Interviewer: The target is a lytic transglycosylase domain-containing protein from Acidithiobacillaceae.

Target sequence: MIPLPVCETAAAIYYHEPVIILRAIAKVEGGWRGARVQDANGTADHGLMQINSVWRPVLHREGWRMHSVQWHDCASTFVGAWILRQELNQAHNFWLGVAWYQSRNPVYGVPFAHKVYRAAQEITDGSKR

Starting antibody Fv, numbered sequentially along each chain: VH: EVQLVESGGGLVQPGRSLKLSCLASGSTISGYIMKWIRQAPGKGLEWVASIAGNGGSTYYADTVKGRFTISRDNARNTLYLQMTSLRSEDTALYYCAADYVKRKRFLKDFWGPGTVVTVSS VL: EIVLTQSPTTMAASPGEKVTLNCLASSSVFSVTWYQQKSGASPKLWIYGTSNLASGVPNRFSGSGSGTSYSLAISSMEAEDVATYYCLHYSEKGYWTFGAGTKLELK

Computed backbone of the complex, before any changes:
């Protein structure tokens, strides 16, 4: 089993994303190995990175199974990073892309992006101390 | 899909109160952020109030803060706007709108046809 | 608070003409949303996240901008595009702000 920090670093390098942002997203999402959290719209969020079932058809085409994303932290991390890359590329604005990781609805996405920013600062400050 | 129908508009005198309702069908409102937007005759759109899906967070435009109260009754699938101390500038067509909660890869909302409120002596 | 200033207030265009509607924010924002409203109808979400077309919006529409300056463009005016267009900003504090609208008419 590959340690989570190794997966985070590898995913960040592969998708050209700051590793601190991937860690902050995981912290704010609050997922865990095996997680399946029901959303009100009939979809569910899976695993460490809280990958929503709306991504299932796209993930299947890319060679991923939702079961792996749910139960394996490294798979969850790589898929989460890939999702962030898709949203960053579509948003044409870094923090809008981070917001879209959780939702295209600004009522949810905007507060999420601010929480990720604060979590990234806390992680950075903690590692300096 | 959700369909929204507003009701409770009418002619009222300044200083009086009125309660608007917005009945939803096709889906429960518990999964949506609900909003009131108004449009005065011949004028643009103005946001009035919003309420989160869980009912815990409410937000108001400065022009109505302290006079209007937004609320929801999930058991009746209904959104409300309690308006007090009405003024002539509150005269408008009042729309109810619903937004999907999180985890959509698109943005989509639903609007009712509106209910007319006229505040006149 | 953010104020959105739309210009022009009214515009007329002939079929096939390129149309550009402007939205100026009083301070920097990271995206705007556009609504289309036809006479006698409820508003329709048209463009969100500055440049992303809502479902069913024809590809002749586009959105662009950054900082304080945003626009909605129509590459080739059609009669069905006659409407009032509103730009909108959502703030971190939970407030929604509409511009005053631009009325687009057929010349």
């Amino acid at each position: 089993m590959i340690p989570l920090p190794v997966c985070e670093t590898a995913a960040a390098i592969y998708y050209h994303e700051p590793v601190i942002i991937l860690r902050a997203i995981a912290k704010v999402e609050g997922g865990w190995r095996g997680a399946r959290v029901q959303d009100a719209n009939g979809t569910a969020d899976h695993g460490l990175m809280q990958i929503n079932s709306v991504w299932r058809p796209v993930l299947h085409r890319e060679g991923w199974r939702m079961h792996s994303v749910q139960w394996h932290d490294c798979a969850s991390t790589f898929v989460g990073a890939w999702i962030l890359r898709q949203e960053l590329n579509q948003a044409h604005n870094f923090w809008l892309g981070v917001a879209w990781y959780q939702s295209r609805n600004p009522v949810y996405g905007v507060p999420f992006a601010h929480k990720v920013y604060r979590a990234a600062q806390e992680i950075t400050d903690g590692s300096k101390r | 899909e959700v369909q929204l129908v507003e009701s409770g508009g009418g002619l009222v005198q300044p200083g009086r109160s009125l309660k608007l309702s917005c009945l939803a069908s096709g889906s429960t409102i518990s999964g949506y952020i609900m909003k009131w937007i108004r449009q005065a005759p011949g004028k643009g759109l103005e946001w009035v109030a919003s309420i989160a899906g869980n009912g815990g967070s409410t937000y108001y435009a400065d022009t109505v803060k302290g006079r209007f109260t937004i609320s929801r009754d999930n058991a009746r699938n209904t959104l409300y706007l309690q308006m007090t101390s009405l003024r002539s500038e509150d005269t408008a067509l009042y729309y109810c709108a619903a937004d999907y909660v999180k985890r959509k890869r698109f943005l989509k909302d639903f609007w009712g046809p509106g209910t007319v409120v006229t505040v006149s002596s | 608070e953010i104020v959105l200033t739309q210009s022009p207030t009214t515009m007329a265009a002939s079929p096939g003409e390129k149309v550009t509607l402007n939205c100026l924010a009083s301070s920097s924002v990271f995206s705007v949303t556009w609504y289309q409203q036809k006479s006698g109808a409820s508003p329709k979400l048209w463009i969100y996240g500055t440049s992303n077309l809502a479902s069913g919006v024809p590809n002749r529409f586009s959105g662009s901008g950054s900082g304080t300056s945003y626009s909605l463009a129509i590459s080739s005016m059609e009669a069905e595009d006659v409407a009032t267009y509103y730009c909108l900003h959502y703030s971190e504090k939970g407030y929604w702000t509409f511009g005053a609208g631009t009325k687009l008419e057929l010349k």

Designer: Every structure and outcome here is a computed prediction, with nothing measured in a lab.

Interviewer: The first trial is light F30H/S31V/G49R/N52D. S31 rests on target L96 and N52 on target W100, while F30 grazes target N93 and V110, and G49 grazes target L96 and W100. Does predicted affinity rise, fall or hold?

Designer: It falls sharply, and no reliable pose emerges. New charges beside a hydrophobic patch may be unwelcome, but the four changes can't be separated.

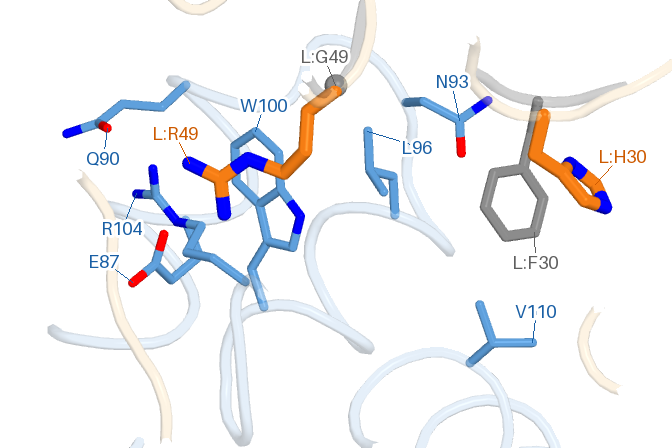
Light G49R/F30H overlaid on the starting pose near target N93, L96, W100 and V110, with old side chains gray, new ones orange and target residues blue. The close-ups each come from a single predicted structure, whose polar contacts are dashed; the text counts only contacts that most of the models share.

Interviewer: Next is heavy R103Y/R105Y with light Y48S/G49T. In CDR-H3, R103 forms salt bridges with target E29 and D45, and R105 lies against target W55. Framework Y48 contacts target W100 and hydrogen-bonds to target R104, beside G49. True or false: this costs predicted binding.

Designer: True, a great deal, and the pose is uncertain. Tyrosine cannot replace those salt bridges, and serine lacks the ring of Y48, so several losses may add up.

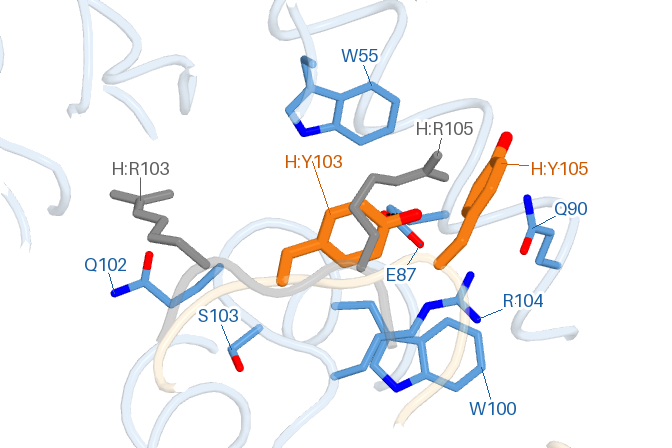
Heavy R103Y/R105Y with target W55, Q102, S103 and R104.

Interviewer: Take heavy F106W with light G49I/Y90V. F106 only brushes target R104, G49 borders target W100, and Y90 in CDR-L3 covers target P106, V107 and V110. Is the antibody predicted to bind less effectively?

Designer: Yes, far less, with no dependable placement. Valine may be too small to cover that patch, or isoleucine may crowd position 49.

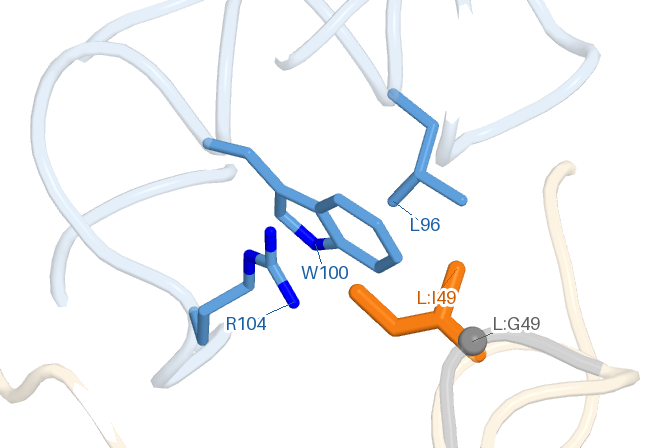
Light G49I overlaid on the starting pose beside target L96, W100 and R104.

Interviewer: How would you categorise heavy F106D with light Y90F, at the same marginal heavy position and the same light ring?

Designer: Affinity-neutral in the prediction, so the start remains the current lead. F90 keeps the contacts with target P106, V107 and V110, and D106 still just brushes target R104. The tyrosine hydroxyl seems dispensable here.

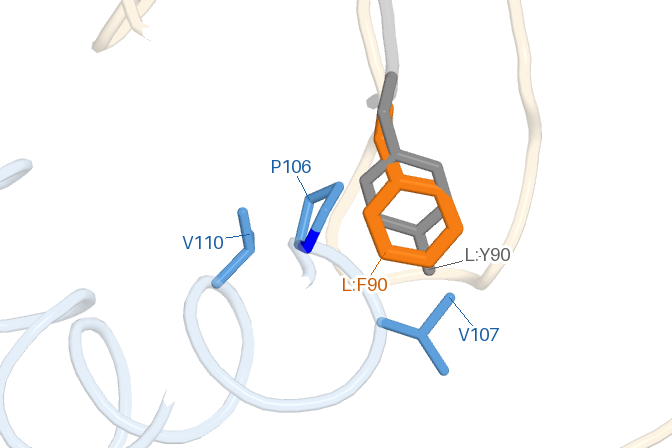
Light Y90F against target P106, V107 and V110.

Interviewer: Now heavy R105Q with light S31A/G49N. R105 touches target W55 and has a backbone hydrogen bond to target R104, while S31 and G49 lie by target L96. True or false: predicted binding suffers.

Designer: True, severely, and the model can't settle on a pose. Glutamine gives up a positive charge that can suit a tryptophan ring. But this is also another loss involving light G49, where there may be little room for a side chain.

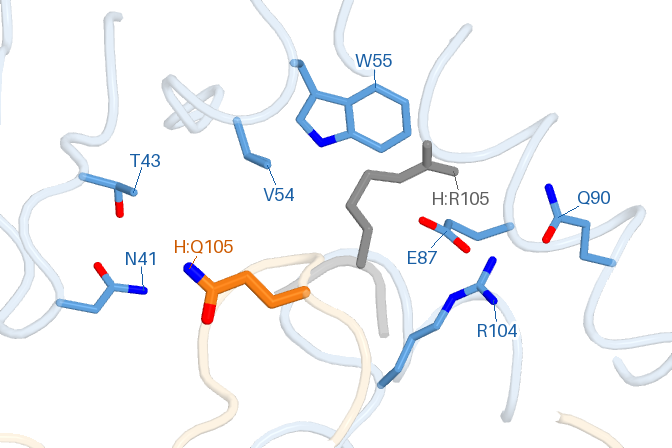
Heavy R105Q with target V54, W55 and R104.

Interviewer: In heavy D99T/F106K, both old residues are peripheral, grazing target N105 and R104 respectively. Does this weaken modelled binding?

Designer: No, it is about equal, and the current lead stays. T99 still skims target N105, K106 has no steady contact, and light Y48 loses its hydrogen bond to target R104. Those interactions apparently matter little.

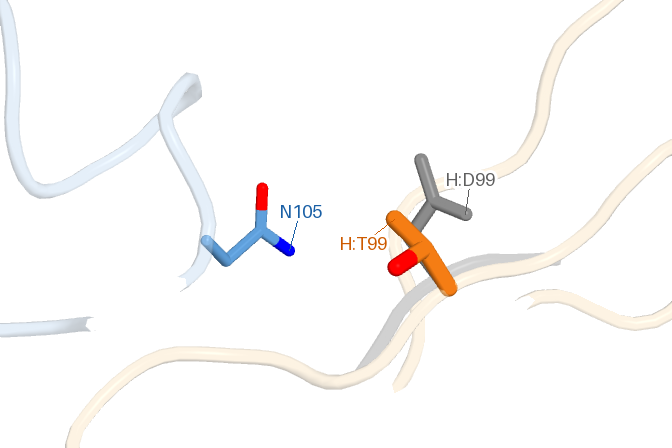
Heavy D99T beside target N105.

Interviewer: Consider heavy Y100H with light Y90Q. Y100 has a backbone hydrogen bond to target N105, and Y90 sits on the patch around target V107. Which way does predicted affinity go?

Designer: Far down, without a trustworthy pose. Histidine could in principle keep a backbone bond, so I suspect the polar glutamine on a nonpolar surface, though neither change is tested alone.

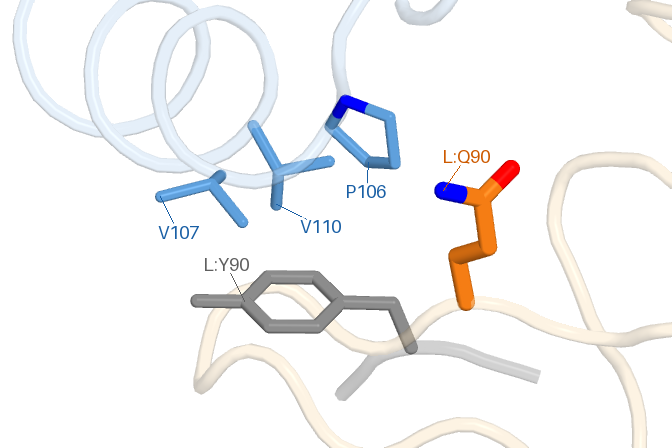
Light Y90Q with target P106, V107 and V110.

Interviewer: Then comes heavy R103L/F106Y with light N52G/Y90L. These replace the arginine paired with target E29 and D45, the marginal F106, and the residues on target W100 and the V107 patch. True or false: the prediction is for weaker binding.

Designer: True, much weaker, with no credible pose. Leucine cannot pair with the acids, and light position 90 loses its ring. Either could be enough.

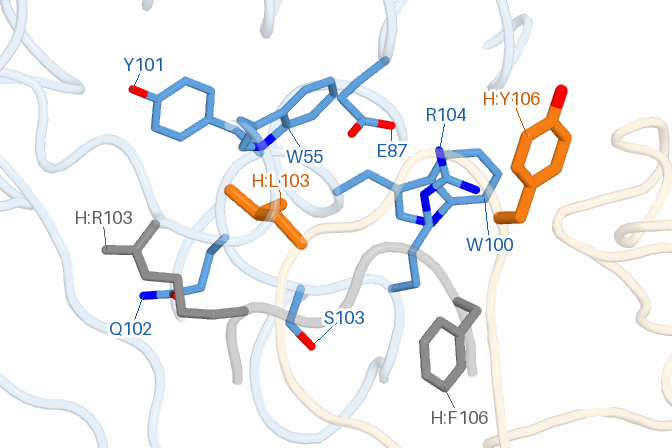
Heavy R103L/F106Y with target W100, Q102, S103 and R104.

Interviewer: What about heavy D99E with light Y90F? D99 hardly reaches target N105, and Y90 lies on target P106, V107 and V110. Is predicted binding less effective?

Designer: Yes, by a wide margin, and the pose is unresolved. Y90F is tolerated alongside heavy F106D, which casts suspicion on D99E or this pairing. The contacts don't explain it.

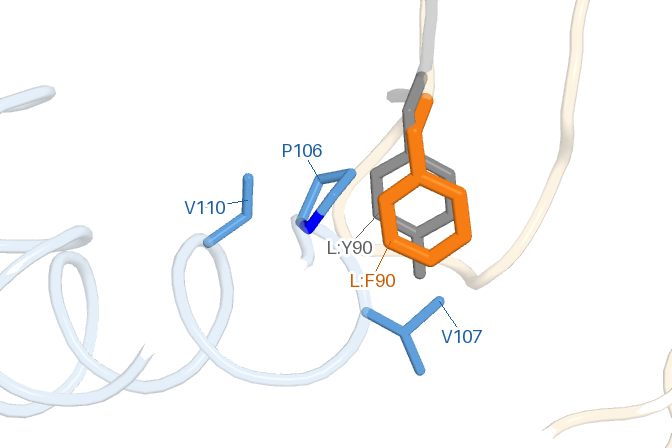
Light Y90F with target P106, V107 and V110.

Interviewer: Light G49F/S51K/N52K all fall in CDR-L2. G49 skims target L96 and W100, S51 skims target H92, and N52 leans on target W100. Enhancing, reducing or neutral?

Designer: Strongly affinity-reducing in the model, with no firm placement. A ring at 49 may crowd the interface, and lysines near target R104 may be repelled.

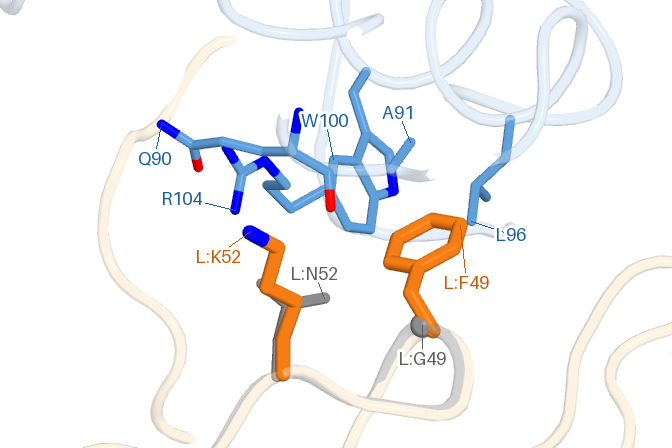
Light G49F/N52K overlaid on the starting pose near target L96, W100 and R104.

Interviewer: Next, heavy V101L with light S31T. V101 rests against target Y108, and S31 against target L96. True or false: some predicted binding is lost.

Designer: True, it plainly drops, and the pose is doubtful. Leucine may fit poorly at 101, or a branch close to the backbone may not suit 31. The current lead is still the start.

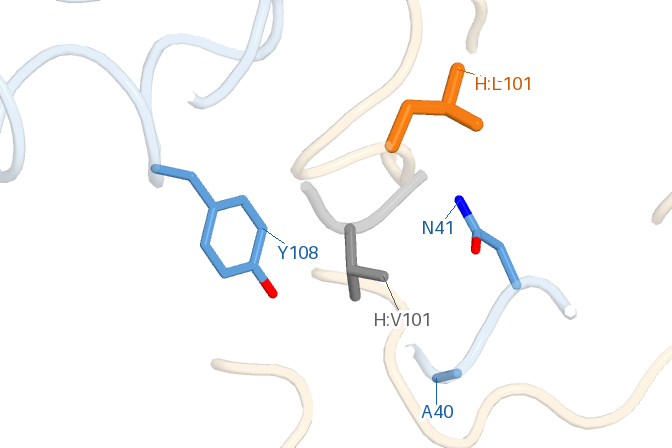
Heavy V101L overlaid on the starting pose near target A40, N41 and Y108.

Interviewer: Heavy V101S/L107F changes that same valine on target Y108 and a leucine touching target N105. Does it make the antibody a poorer binder in the prediction?

Designer: No, a better one, and it becomes the current lead. S101 hydrogen-bonds to target N41, while F107 spreads across target R104, N105 and P106. Heavy I33 gains a backbone hydrogen bond to target Y108 and heavy D99 meets target V107, though light E92 loses its hydrogen bond to target H114. A small polar partner and a broader ring probably both help.

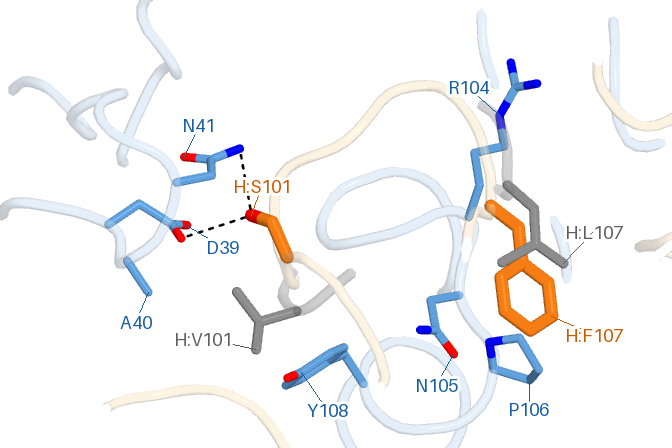
Heavy V101S/L107F with target N41, R104, N105, P106 and Y108.

Interviewer: On that lead, take heavy I33Y with light S31Y. I33 in CDR-H1 contacts target V107 and Y108, with that backbone bond, and S31 in CDR-L1 touches target L96. How do you classify it?

Designer: As predicted to enhance affinity, so both carry forward. Heavy Y33 keeps only target V107, but light Y31 spans target L96, P106 and V110. Heavy R105 also no longer sits close to the like-charged target R104. Wider hydrophobic coverage by Y31 is a plausible reason, though it isn't isolated.

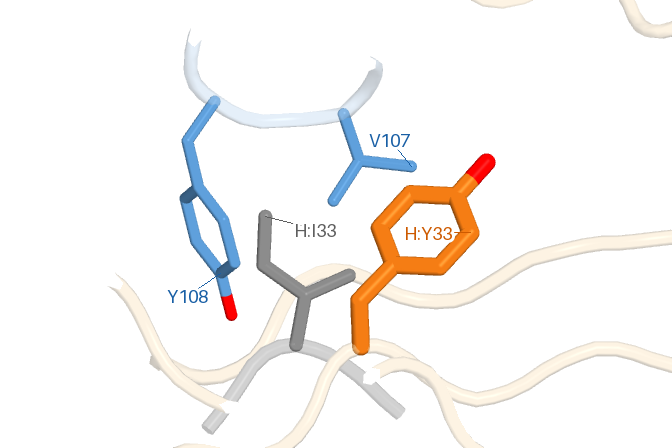
Heavy I33Y beside target V107 and Y108.

Interviewer: Now heavy D99L/Y100N/K104S. D99 lies against target N105 and V107, Y100 has its backbone bond to target N105, and K104 grazes target N41, V54, S103 and R104. True or false: this sacrifices predicted binding.

Designer: False; it gains, making this the current lead. L99 keeps both contacts, N100 adds another hydrogen bond to target N105, and S104 only brushes target R104. Leucine may suit the neighbouring valine better than an acid does, and removing lysine may ease repulsion from target R104.

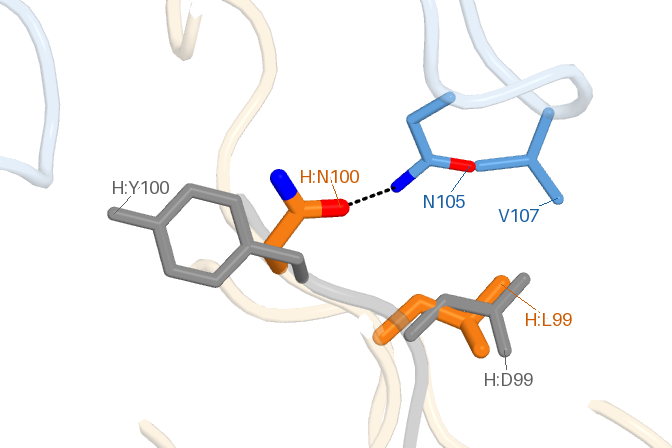
Heavy D99L/Y100N with target N105 and V107.

Interviewer: Consider heavy F107W with light F30N. F107 covers target R104, N105 and P106, and F30 by now sits on target W95, L96 and V110. Is modelled binding less effective?

Designer: Yes, plainly, so neither is kept. W107 touches the same residues as before, while N30 leaves the hydrophobic patch for target N93. Losing that aromatic packing is the likelier cause.

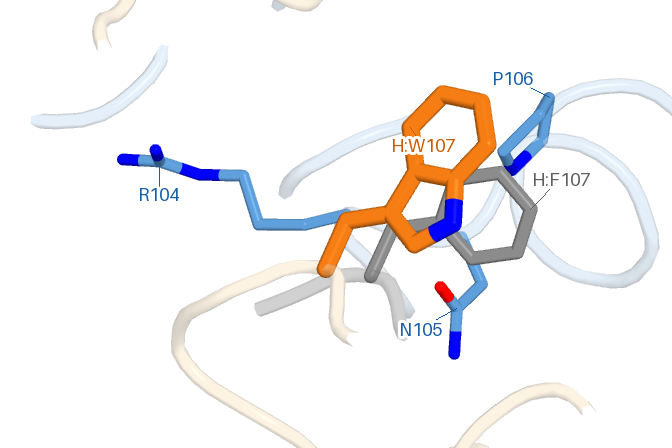
Heavy F107W against target R104, N105 and P106.

Interviewer: Take heavy G53S/F106V with light N52T/Y95V. G53 in CDR-H2 and Y95 in CDR-L3 have no steady contact. F106 grazes target R104, and N52 now only grazes target W100 and R104. Up, down or level?

Designer: Predicted affinity goes up, and all four stay. S53 just reaches target Y108, T52 adds a faint touch on target Q90, and V106 still brushes target R104. V95 makes no steady contact, and heavy L99 loses target V107. These small shifts don't explain the gain.

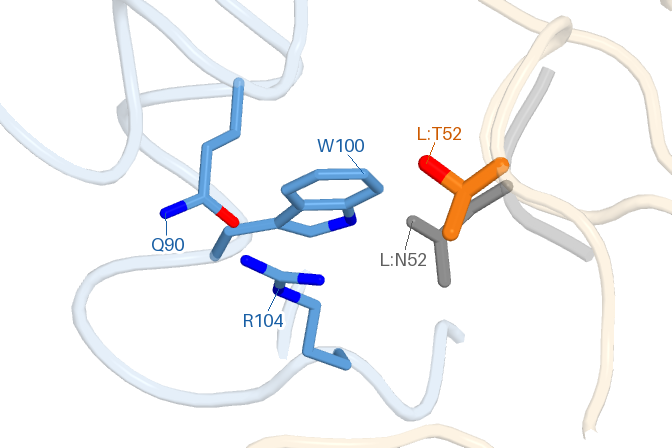
Light N52T near target Q90, W100 and R104.

Interviewer: Which design is best overall?

Designer: That one, with heavy I33Y/G53S/D99L/Y100N/V101S/K104S/F106V/L107F and light S31Y/N52T/Y95V. It is predicted to bind far better than the start, with a confidently modelled interface.

Its sequence: VH: EVQLVESGGGLVQPGRSLKLSCLASGSTISGYYMKWIRQAPGKGLEWVASIASNGGSTYYADTVKGRFTISRDNARNTLYLQMTSLRSEDTALYYCAALNSKRSRVFKDFWGPGTVVTVSS VL: EIVLTQSPTTMAASPGEKVTLNCLASSSVFYVTWYQQKSGASPKLWIYGTSTLASGVPNRFSGSGSGTSYSLAISSMEAEDVATYYCLHYSEKGVWTFGAGTKLELK

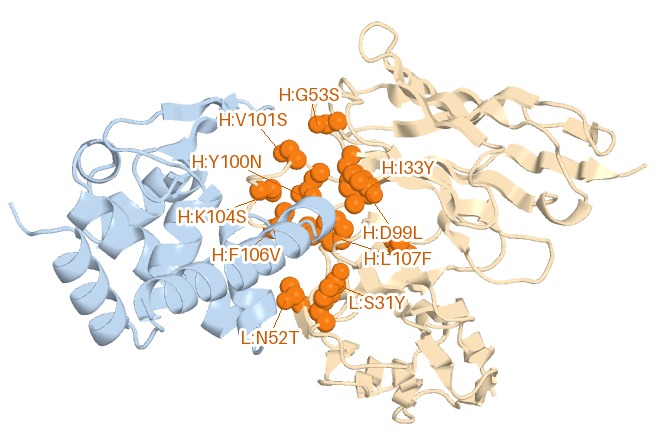
The whole final complex, with the target pale blue, the antibody pale orange and side chains that differ from the start as orange spheres.

Interviewer: What does this target want from a binder?

Designer: The predictions favor a CDR-H3 with R103 paired to target E29 and D45, R105 on target V54 and W55, and K102 against target Q102 and Y108. They also favor a small polar residue at heavy 101 for target N41, a backbone bond from heavy 100 to target N105, and phenylalanine at heavy 107 across target R104 to P106.

The target's hydrophobic surface appears to want rings: light F30 and Y31 around target L96 and V110, light Y48 on target W100, and light Y90, light W96 and heavy Y33 around target V107. Heavy 106 is comparatively forgiving.

The predictions disfavor variants that replace heavy R103 or R105, remove the ring at light 30 or 90, add a side chain at light G49, or put a charge at light 52. Since changes always come in groups, each of these preferences is an inference.